# Side-chain changes in an antibody Fv modeled against a Patiria pectinifera SRCR domain

Target, the SRCR domain of a scavenger receptor cysteine-rich domain superfamily protein from Patiria pectinifera: LRLAGGRTPLEGRVEVFHDGQWGTVCDDGWDLLDAKVVCTQLGNYEALSAKCCANFGQGTGPILIDGLACNGNEDLIEDCRHEGWGSHNCQHYEDAGVVCT

Starting Fv, with heavy chain (HC) and light chain (LC) each numbered sequentially: VH: EVQLLESGGGVVQPGGSLRLSCAASGFTIDLYTMNWVRQAPGRGLEWVSAISSLRGNTYYADSVKGRFTISRDNSKNTLYLQMNSLRAEDTAVYYCAKGNRSGSNPLRLGALQYWGQGTLVTVSS VL: DIVMTQSPLSLPVTPGEPASISCRSSQSLLDSDGLNLLDWYLQKPGQSPQLLIYLASHRFSGVPDRFSGSGSGTDFTLKISRVEAEDVGVYYCMQSLQTPPTFGQGTRLEIK

This is the structural model for those sequences.
């Protein structure tokens, strides 16, 4: 898990590492509960904002997660329900981002 | 390809019941907020009910509270609307619609990205 | 409930000319993240509604770029830069900030 394209290390496009590749998360279903899990996983930060629409620029790897539906209590983003790795109907202009604090 | 296919509409007497179904394909139904929206003949759109992702919290328009029940069967990827105590003013085309947010705030249901073709419910004596 | 008011309710347009539809809400539609939870839908004759614009200004997948949305807070506008015959139908705005989500009355766009 990493953040890319932000002005600080605590904001950016969410990228996940799966099966040897870095990829992005689609903003379909993306909300503050998902952002909470990301920020917690990064270093127990609080989630300030969930960003849609490639707010921090488009990624270039595969889109690995669509329909991420976290309860907010998961330790890792991969513990949240989603459509299955690499299953999506998205484009990179839908890449999800986060602002942690 | 996302598809939503409603069924179960028909003609029913006032006080009667119907159950609408919405078969979803191309996405996993309980990862998103799912909605019912209706449109009386020649009228505008009225939101009816929603069920949230995962936990399945349910929300209803005041006009249908206590009479309608939204539910889903995740094993069949199908959304339902049980309509009881039907009234003439419930006559409408009923659409199911996929939301685009899971809703960390249960009051926020998101944009209605994909809609089915609708199913007509006529409540007539 | 948040009341959504559209104007005009009927909009005859000559093909090739621009069209503009206004939507006003009784309360601000800005959420805690600064996003305007206002969407636009088109219902073509005999069809179900389709999403055009979400978050006030973002075109949904497959929507032609002649459609654009703008506005913030309580005042929102949908514009069509050059109306085509396929754009005929009823346009609805909807707020999704609060339950119940509520729609405007609709604007019927027609070719004159």
């Amino acid at each position: 898990l990493r953040l890319a394209g932000g002005r600080t290390p605590l904001e950016g496009r969410v990228e996940v590492f799966h099966d040897g590749q870095w990829g992005t998360v689609c903003d379909d279903g993306w909300d503050l509960l998902d952002a909470k899990v990301v920020c917690t996983q990064l270093g127990n930060y609080e989630a300030l904002s969930a960003k849609c629409c490639a707010n921090f620029g488009q990624g270039t790897g595969p889109i690995l997660i669509d329909g991420l539906a976290c309860n907010g209590n998961e330790d890792l983003i991969e513990d949240c329900r989603h459509e299955g790795w690499g299953s999506h109907n998205c484009q990179h202009y839908e890449d999800a981002g986060v602002v942690c604090t | 390809e996302v598809q939503l296919l409603e069924s179960g509409g028909g003609v029913v007497q006032p006080g009667g019941s119907l159950r609408l179904s919405c078969a979803a394909s191309g996405f996993t139904i309980d990862l998103y907020t799912m909605n019912w929206v209706r449109q009386a003949p020649g009228r505008g759109l009225e939101w009816v009910s929603a069920i949230s992702s995962l936990r399945g919290n349910t929300y209803y328009a005041d006009s249908v509270k206590g009479r309608f029940t939204i539910s889903r069967d995740n094993s069949k990827n199908t959304l339902y609307l049980q309509m009881n105590s039907l009234r003439a003013e419930d006559t409408a085309v009923y659409y199911c619609a996929k939301g685009n947010r899971s809703g960390s705030n249960p009051l926020r249901l998101g944009a209605l990205q994909y809609w089915g073709q609708g199913t007509l419910v006529t409540v007539s004596s | 409930d948040i009341v959504m008011t559209q104007s005009p309710l009927s909009l005859p347009v000559t093909p090739g000319e621009p069209a503009s539809i206004s939507c006003r809400s009784s309360q601000s539609l800005l959420d805690s993240d600064g996003l305007n939870l206002l969407d636009w839908y088109l219902q073509k004759p005999g069809q179900s509604p389709q999403l055009l614009i979400y978050l006030a200004s973002h075109r949904f997948s497959g929507v032609p770029d002649r459609f654009s949305g703008s506005g913030s807070g309580t005042d929102f506008t949908l514009k069509i830069s050059r109306v085509e015959a396929e754009d005929v139908g009823v346009y609805y705005c909807m707020q999704s900030l609060q339950t119940p989500p509520t729609f405007g009355q609709g604007t019927r766009l027609e070719i004159k």

All structures and effects on binding described here were computational predictions, and none was measured.

## The heavy-chain loops

In round 1, when the binder took on HC D30Q and S104A, its predicted engagement with the target was severely impaired relative to the starting design, the first reference. The variant could not be placed reliably. In CDR-H1, HC D30 had formed a salt bridge with target R81, which neutral glutamine cannot reproduce. In CDR-H3, HC S104 had only grazed target L32 and L33. The lost charge was a plausible cause, but the changes were not separated.

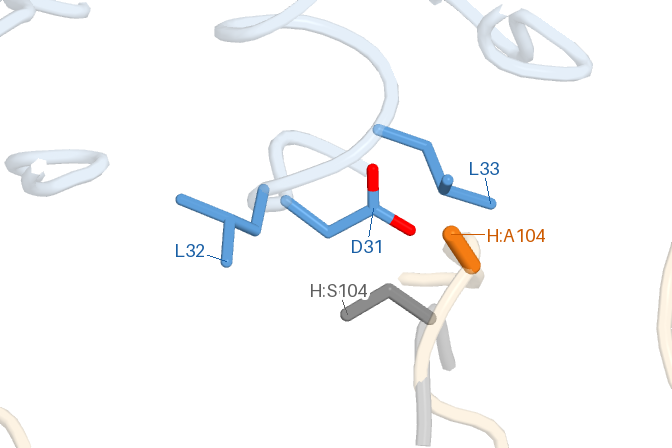
HC S104A near target D31, L32 and L33, overlaid on the reference pose, with the old side chain gray, the new one orange and target residues blue. Only one of the repeated predictions is pictured each time, with dashes for its possible hydrogen bonds; the text goes by what most predictions agree on, which may be fewer bonds.

Round 2 modeled HC L54F in CDR-H2, which appeared to impair binding. Leucine had packed against target A69, and phenylalanine extended this contact to C70 and N71. Touching more of the target thus brought no benefit, possibly because a rigid aromatic ring suited this surface less well than an aliphatic side chain.

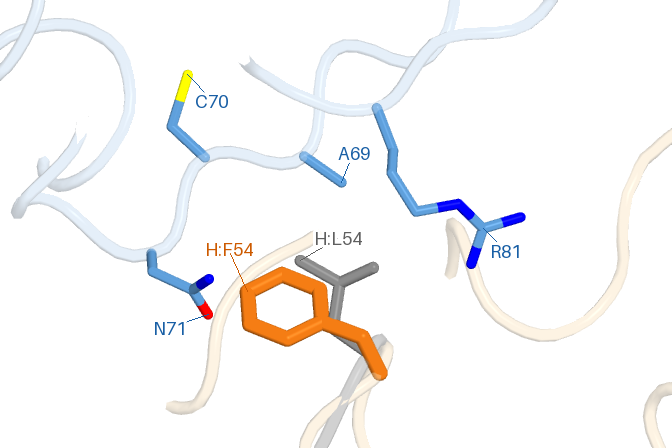
HC L54F beside target A69, C70, N71 and R81.

In round 3, HC L54F and S104A with LC D33N pushed predicted binding sharply downward. No dependable complex emerged. LC D33, in CDR-L1, had lain at the fringe of target L48, S49 and K51, and asparagine removed its charge. Since HC L54F alone had been less damaging, the other changes probably added to the loss.

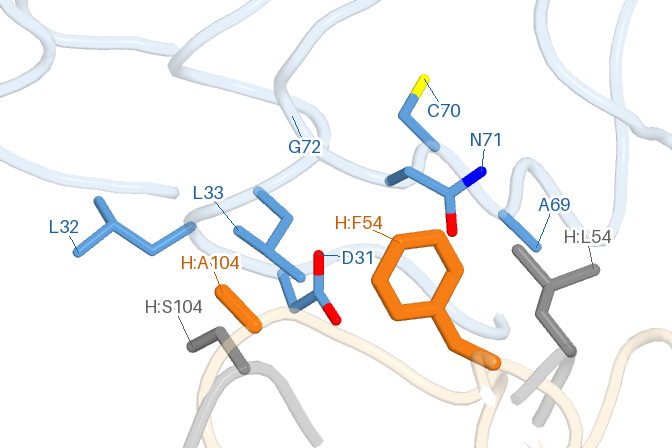
HC L54F and S104A overlaid on the reference pose, with target D31–L33 and A69–G72.

With HC T28A and R101T plus LC D33N in round 4, expected engagement was much weaker, and the binding mode was uncertain. HC T28 had hydrogen-bonded to target E83 through both backbone and side chain, and alanine lacks the necessary hydroxyl. HC R101 had only brushed target G29 and W30. No single change could be blamed.

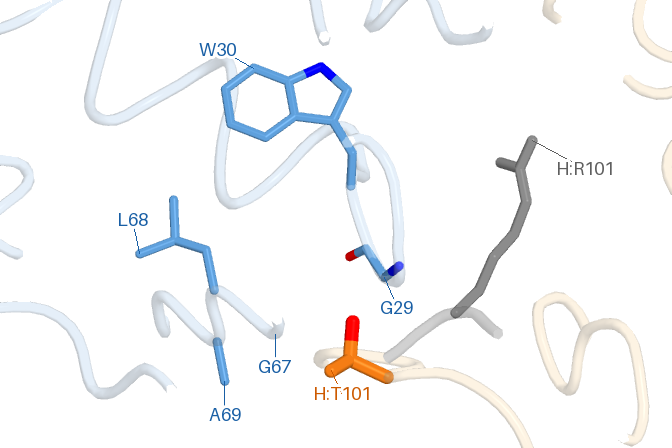
HC R101T with target G29, W30 and G67–A69.

## CDR-H3 and the patch around target E83

The change modeled in round 5 was HC S102V, and it appeared to enhance binding. Serine had made only glancing contact with target G29 and D31, whereas valine packed against C52. Neighboring residues gained hydrogen bonds to the target backbone, HC R101 with G29 and HC S104 with L32 and A50, while HC Y32 lost its packing on target D28 and G29. A small hydrophobic side chain against the cysteine may have reseated the loop. This variant became the reference.

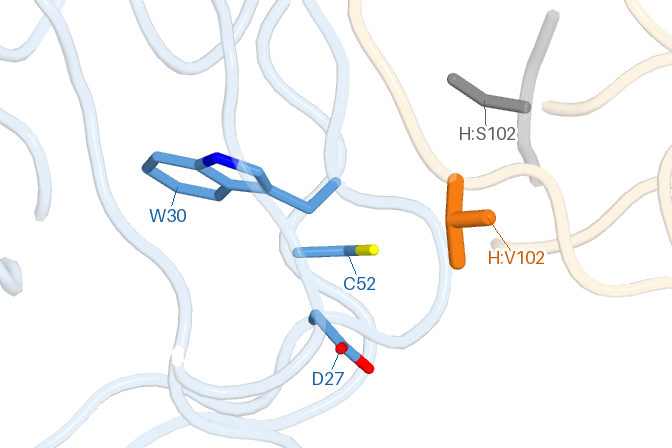
HC S102V near target D27, W30 and C52, with the earlier binder overlaid on the new pose.

In round 6, HC T28G and L31E drove predicted binding far down, leaving no credible pose. Glycine removed the hydroxyl that had bonded to target E83. HC L31 had packed against target R81, H82 and E83, so glutamate replaced a nonpolar contact with a negative charge that E83 could repel.

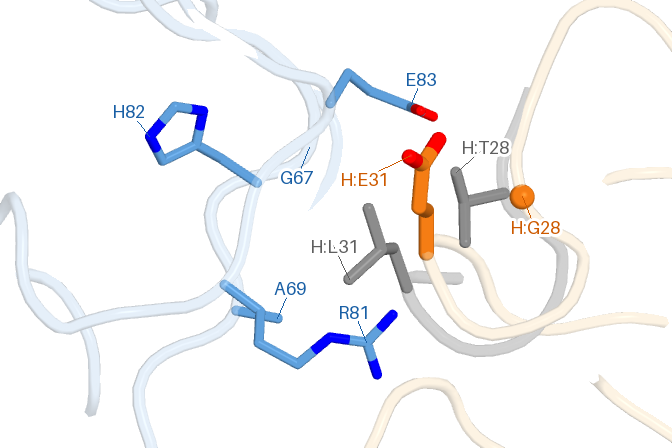
HC T28G and L31E overlaid on the reference pose, facing target G67, A69 and R81–E83.

When the binder carried HC D30S, L31A and Y32T in round 7, its computed engagement was greatly impaired. Its position on the target was unresolved. Together, these shorter side chains removed the charge paired with target R81, the leucine lying across R81–E83, and the tyrosine that had packed on G67 and E83 and hydrogen-bonded to E83.

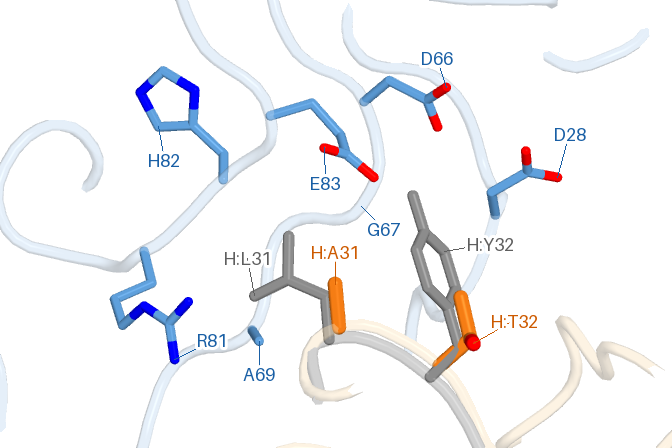
HC L31A and Y32T overlaid on the reference pose, with target D28, D66, G67 and R81–E83.

Round 8 modeled HC Y32M with LC F60L, a pair that appeared to weaken binding greatly. Methionine packed against target D28 but gave up the tyrosine's contacts with G67 and E83, including the hydrogen bond. HC N100 also lost its bond to the backbone of target G29. LC position 60, in CDR-L2, had no persistent target contact before or after, making the tyrosine's removal the likelier cause.

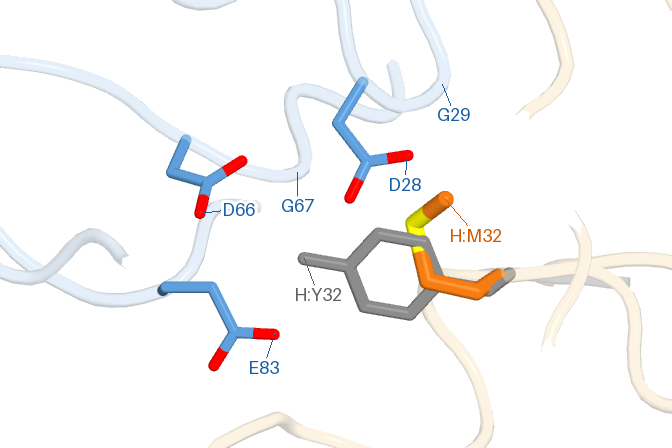
HC Y32M among target D28, G29, D66, G67 and E83.

In round 9, HC S104N and LC L97F moved predicted binding upward. Like serine, asparagine packed against target L32 and hydrogen-bonded to the backbones of L32 and A50. LC position 97, in CDR-L3, made no lasting target contact with either side chain. The contacts therefore did not explain the gain, and both changes entered the reference.

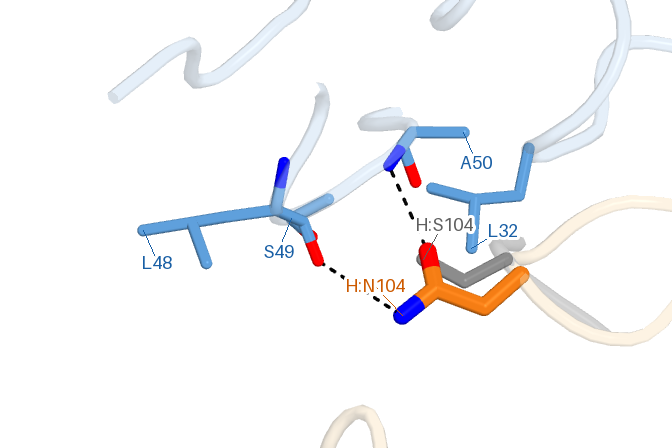
HC S104N beside target L32, L48, S49 and A50.

With HC F27W, L31P and V102M in round 10, expected engagement fell steeply, and no convincing arrangement was found. HC F27 had been marginal to target E83, while HC L31 and V102 had packed on target R81–E83 and C52, respectively. Proline could have distorted CDR-H1, and either larger side chain could have crowded its surroundings.

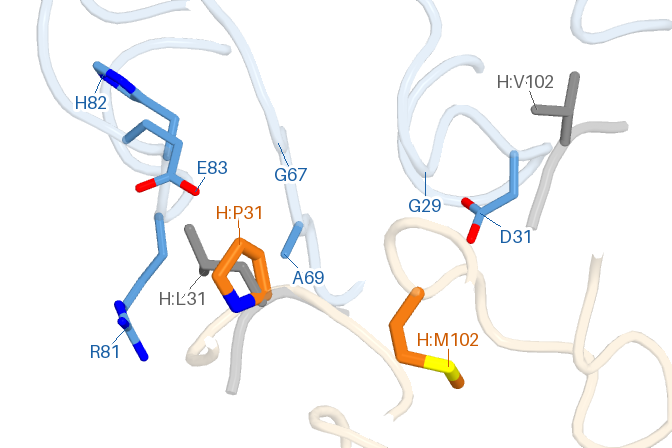
HC L31P and V102M overlaid on the reference pose, with target G29, D31 and R81–E83.

## CDR-H2 and the light-chain edge

Modeled alone in round 11, HC L54I appeared to leave binding essentially unaffected. Isoleucine packed against target A69 and R81, as leucine did in the reference. The site seemed to accept either aliphatic shape more readily than phenylalanine. The reference was unchanged.

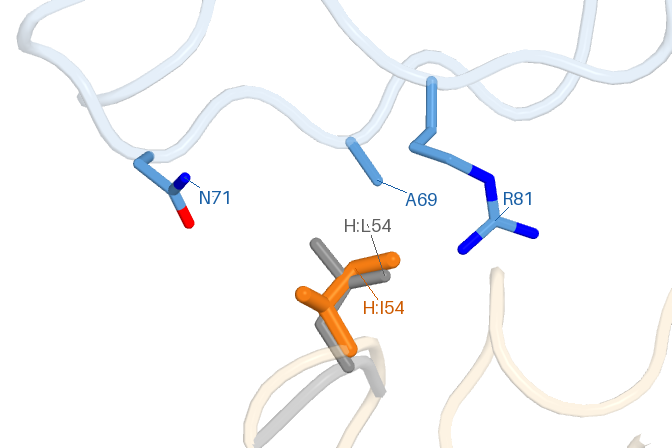
HC L54I beside target A69, N71 and R81.

In round 12, HC A111Y with LC L35M and H58R raised predicted binding. In CDR-L2, arginine kept the histidine's packing on target C53. LC M35, in CDR-L1, came into faint contact with target C52, and HC V102 gained packing on target D27. HC position 111, in CDR-H3, still had no stable target contact. A closer fit around the cysteines was possible, but no change could be credited individually. All three were carried forward.

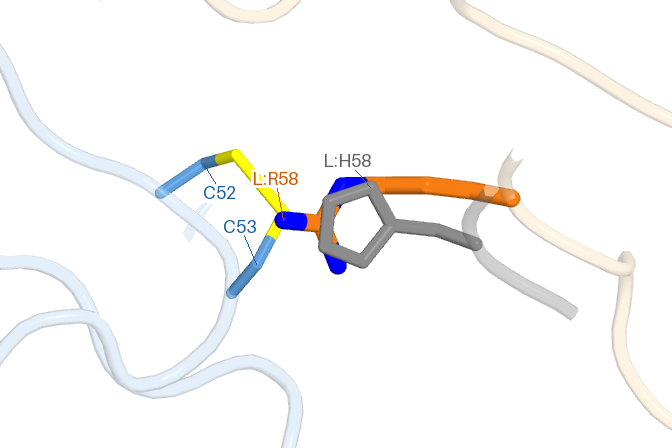
LC H58R next to target C52 and C53.

## CDR-H1, CDR-H3 and their periphery

When the binder took on HC T28S, Y32P and N104P in round 13, its predicted engagement was heavily impaired. HC S28 kept only the backbone hydrogen bond to target E83, and HC P32 lost the tyrosine's contacts with G67 and E83. HC P104 still packed on target L32 but no longer bonded to L32 or A50, consistent with proline having neither a backbone NH nor a polar side chain. HC L54 also lost its packing on target A69 and R81.

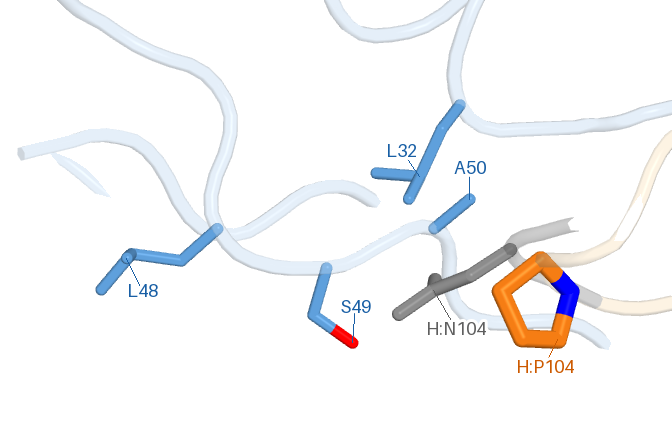
HC N104P near target L32, L48, S49 and A50.

Round 14 modeled HC G103M, which appeared to reduce binding. Glycine had formed a backbone hydrogen bond with target W30. Methionine bonded instead to the backbone of L32 and packed on W30, A50, K51 and C52. Elsewhere, HC K98 gained a salt bridge with target D28 and HC N104 packed on target A50. However, HC R101 lost its backbone bond to target G29, and HC Y32 and N100 lost packing on target E83 and D28, respectively. The added bulk probably shifted the loop out of a more favorable backbone pairing.

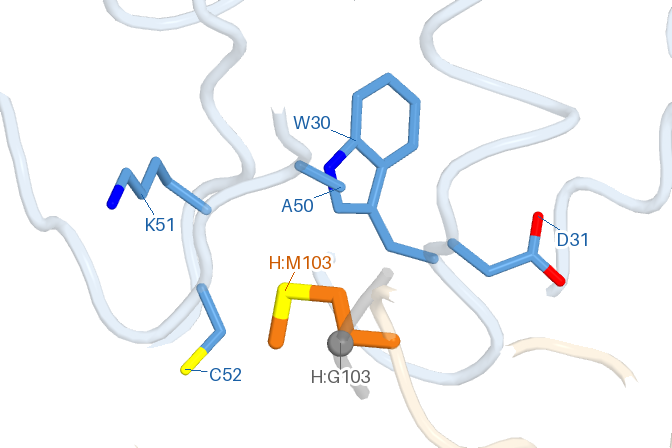
HC G103M among target W30, D31 and A50–C52.

In round 15, HC F27I, L31E and Y32H sent predicted binding far lower. The complex was too uncertain for contacts to be assigned. HC F27 had scarcely reached target E83, but glutamate again displaced the leucine lying on R81–E83, and histidine may have been too short to reproduce the tyrosine's hydrogen bond to E83.

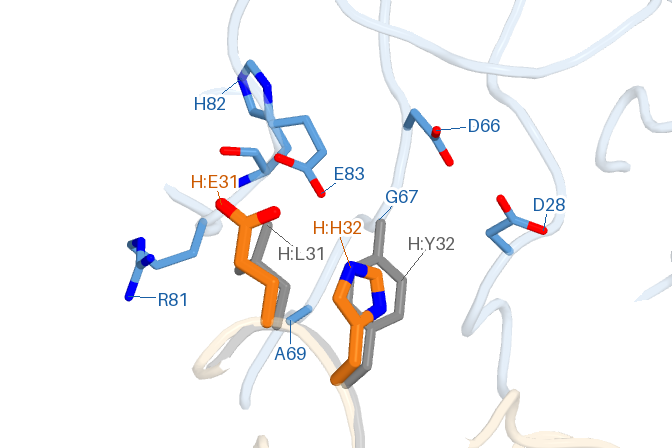
HC L31E and Y32H overlaid on the reference pose, with target D28, D66, G67 and R81–E83.

With HC L31T alone in round 16, expected engagement was severely weakened, and the Fv had no well-defined placement. Threonine, being shorter and more polar, presumably could not cover target R81, H82 and E83 as leucine had. This single change showed how much the position mattered, in keeping with the losses in variants carrying glutamate, alanine or proline there.

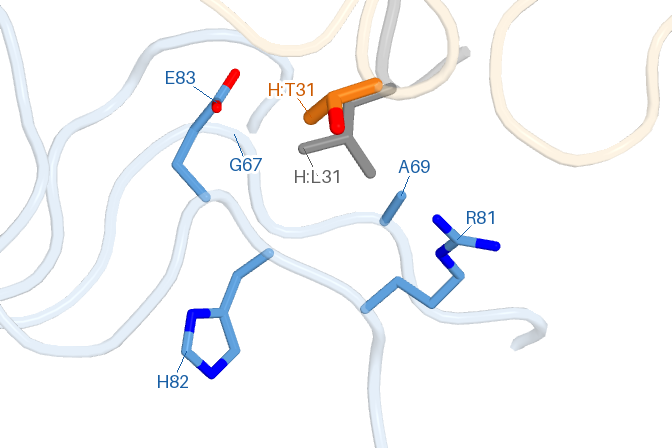
HC L31T overlaid on the reference pose, facing target G67, A69 and R81–E83.

The change modeled in round 17, HC R101K, appeared to leave binding about the same. Lysine preserved the salt bridge with target D31 and the backbone bond to G29. It packed on G29 in place of D31 and lacked the backbone bond to W30. Either long, positive side chain seemed adequate, and the reference kept arginine.

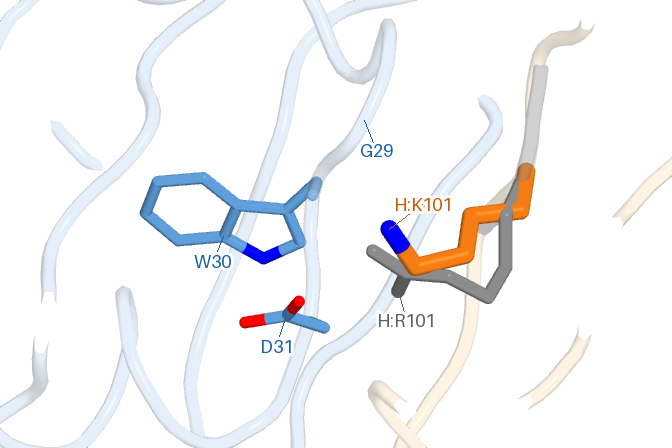
HC R101K beside target G29, W30 and D31.

In round 18, HC L54I and L107D with LC P101L pushed predicted binding upward. Isoleucine retained the packing on target A69 and R81, while HC Y32 lost its packing on target E83. Neither HC position 107 in CDR-H3 nor LC position 101 in CDR-L3 contacted the target consistently, before or after. Because HC L54I had been neutral earlier, these two may have helped indirectly, although the contacts offered no explanation. All three changes were kept.

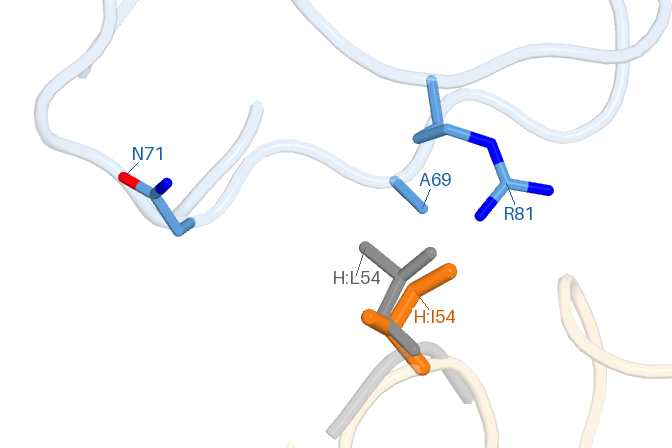
HC L54I with target A69, N71 and R81.

## The assembled interface

The round 18 variant was the best design overall, with a confidently modeled interface and much better predicted binding than the start. It carried HC L54I, S102V, S104N, L107D and A111Y, and LC L35M, H58R, L97F and P101L.

Final sequence: VH: EVQLLESGGGVVQPGGSLRLSCAASGFTIDLYTMNWVRQAPGRGLEWVSAISSIRGNTYYADSVKGRFTISRDNSKNTLYLQMNSLRAEDTAVYYCAKGNRVGNNPDRLGYLQYWGQGTLVTVSS VL: DIVMTQSPLSLPVTPGEPASISCRSSQSLLDSDGMNLLDWYLQKPGQSPQLLIYLASRRFSGVPDRFSGSGSGTDFTLKISRVEAEDVGVYYCMQSFQTPLTFGQGTRLEIK

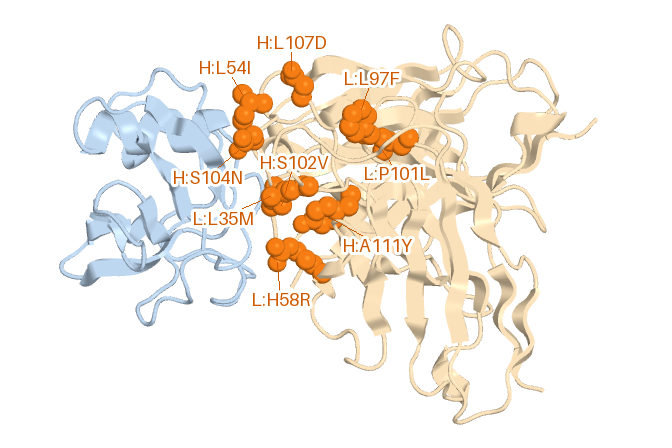
The final complex, with the target pale blue, the binder pale orange and side chains that differ from the start shown as orange spheres.

The predictions favored an intact CDR-H1 against target R81–E83. That meant a hydroxyl at HC 28 and a tyrosine at HC 32 to hydrogen-bond with E83, an acid at HC 30 to pair with R81, and leucine at HC 31 to cover the patch. Every variant altered in this loop fared far worse, although only HC L31 was tested in isolation. Nearby, target A69 and R81 suited leucine or isoleucine at HC 54.

In CDR-H3, the models favored close hydrogen bonding along the target backbone from G29 to L32. The preferred loop had HC N100 against target D28, arginine or lysine at HC 101 for target D31, a compact hydrophobic valine at HC 102 on target D27 and C52, and glycine at HC 103. A small polar residue at HC 104, asparagine in the best design, bonded to target L32 and A50. HC P106 rested on target D31 and L33, and LC R58 on target C53.

The predictions argued against shortening or charging HC L31, removing the polar partners of target R81 and E83, and placing proline at hydrogen-bonding positions. They also disfavored phenylalanine at HC 54 and methionine at HC 103, both of which touched more of the target yet lowered predicted binding.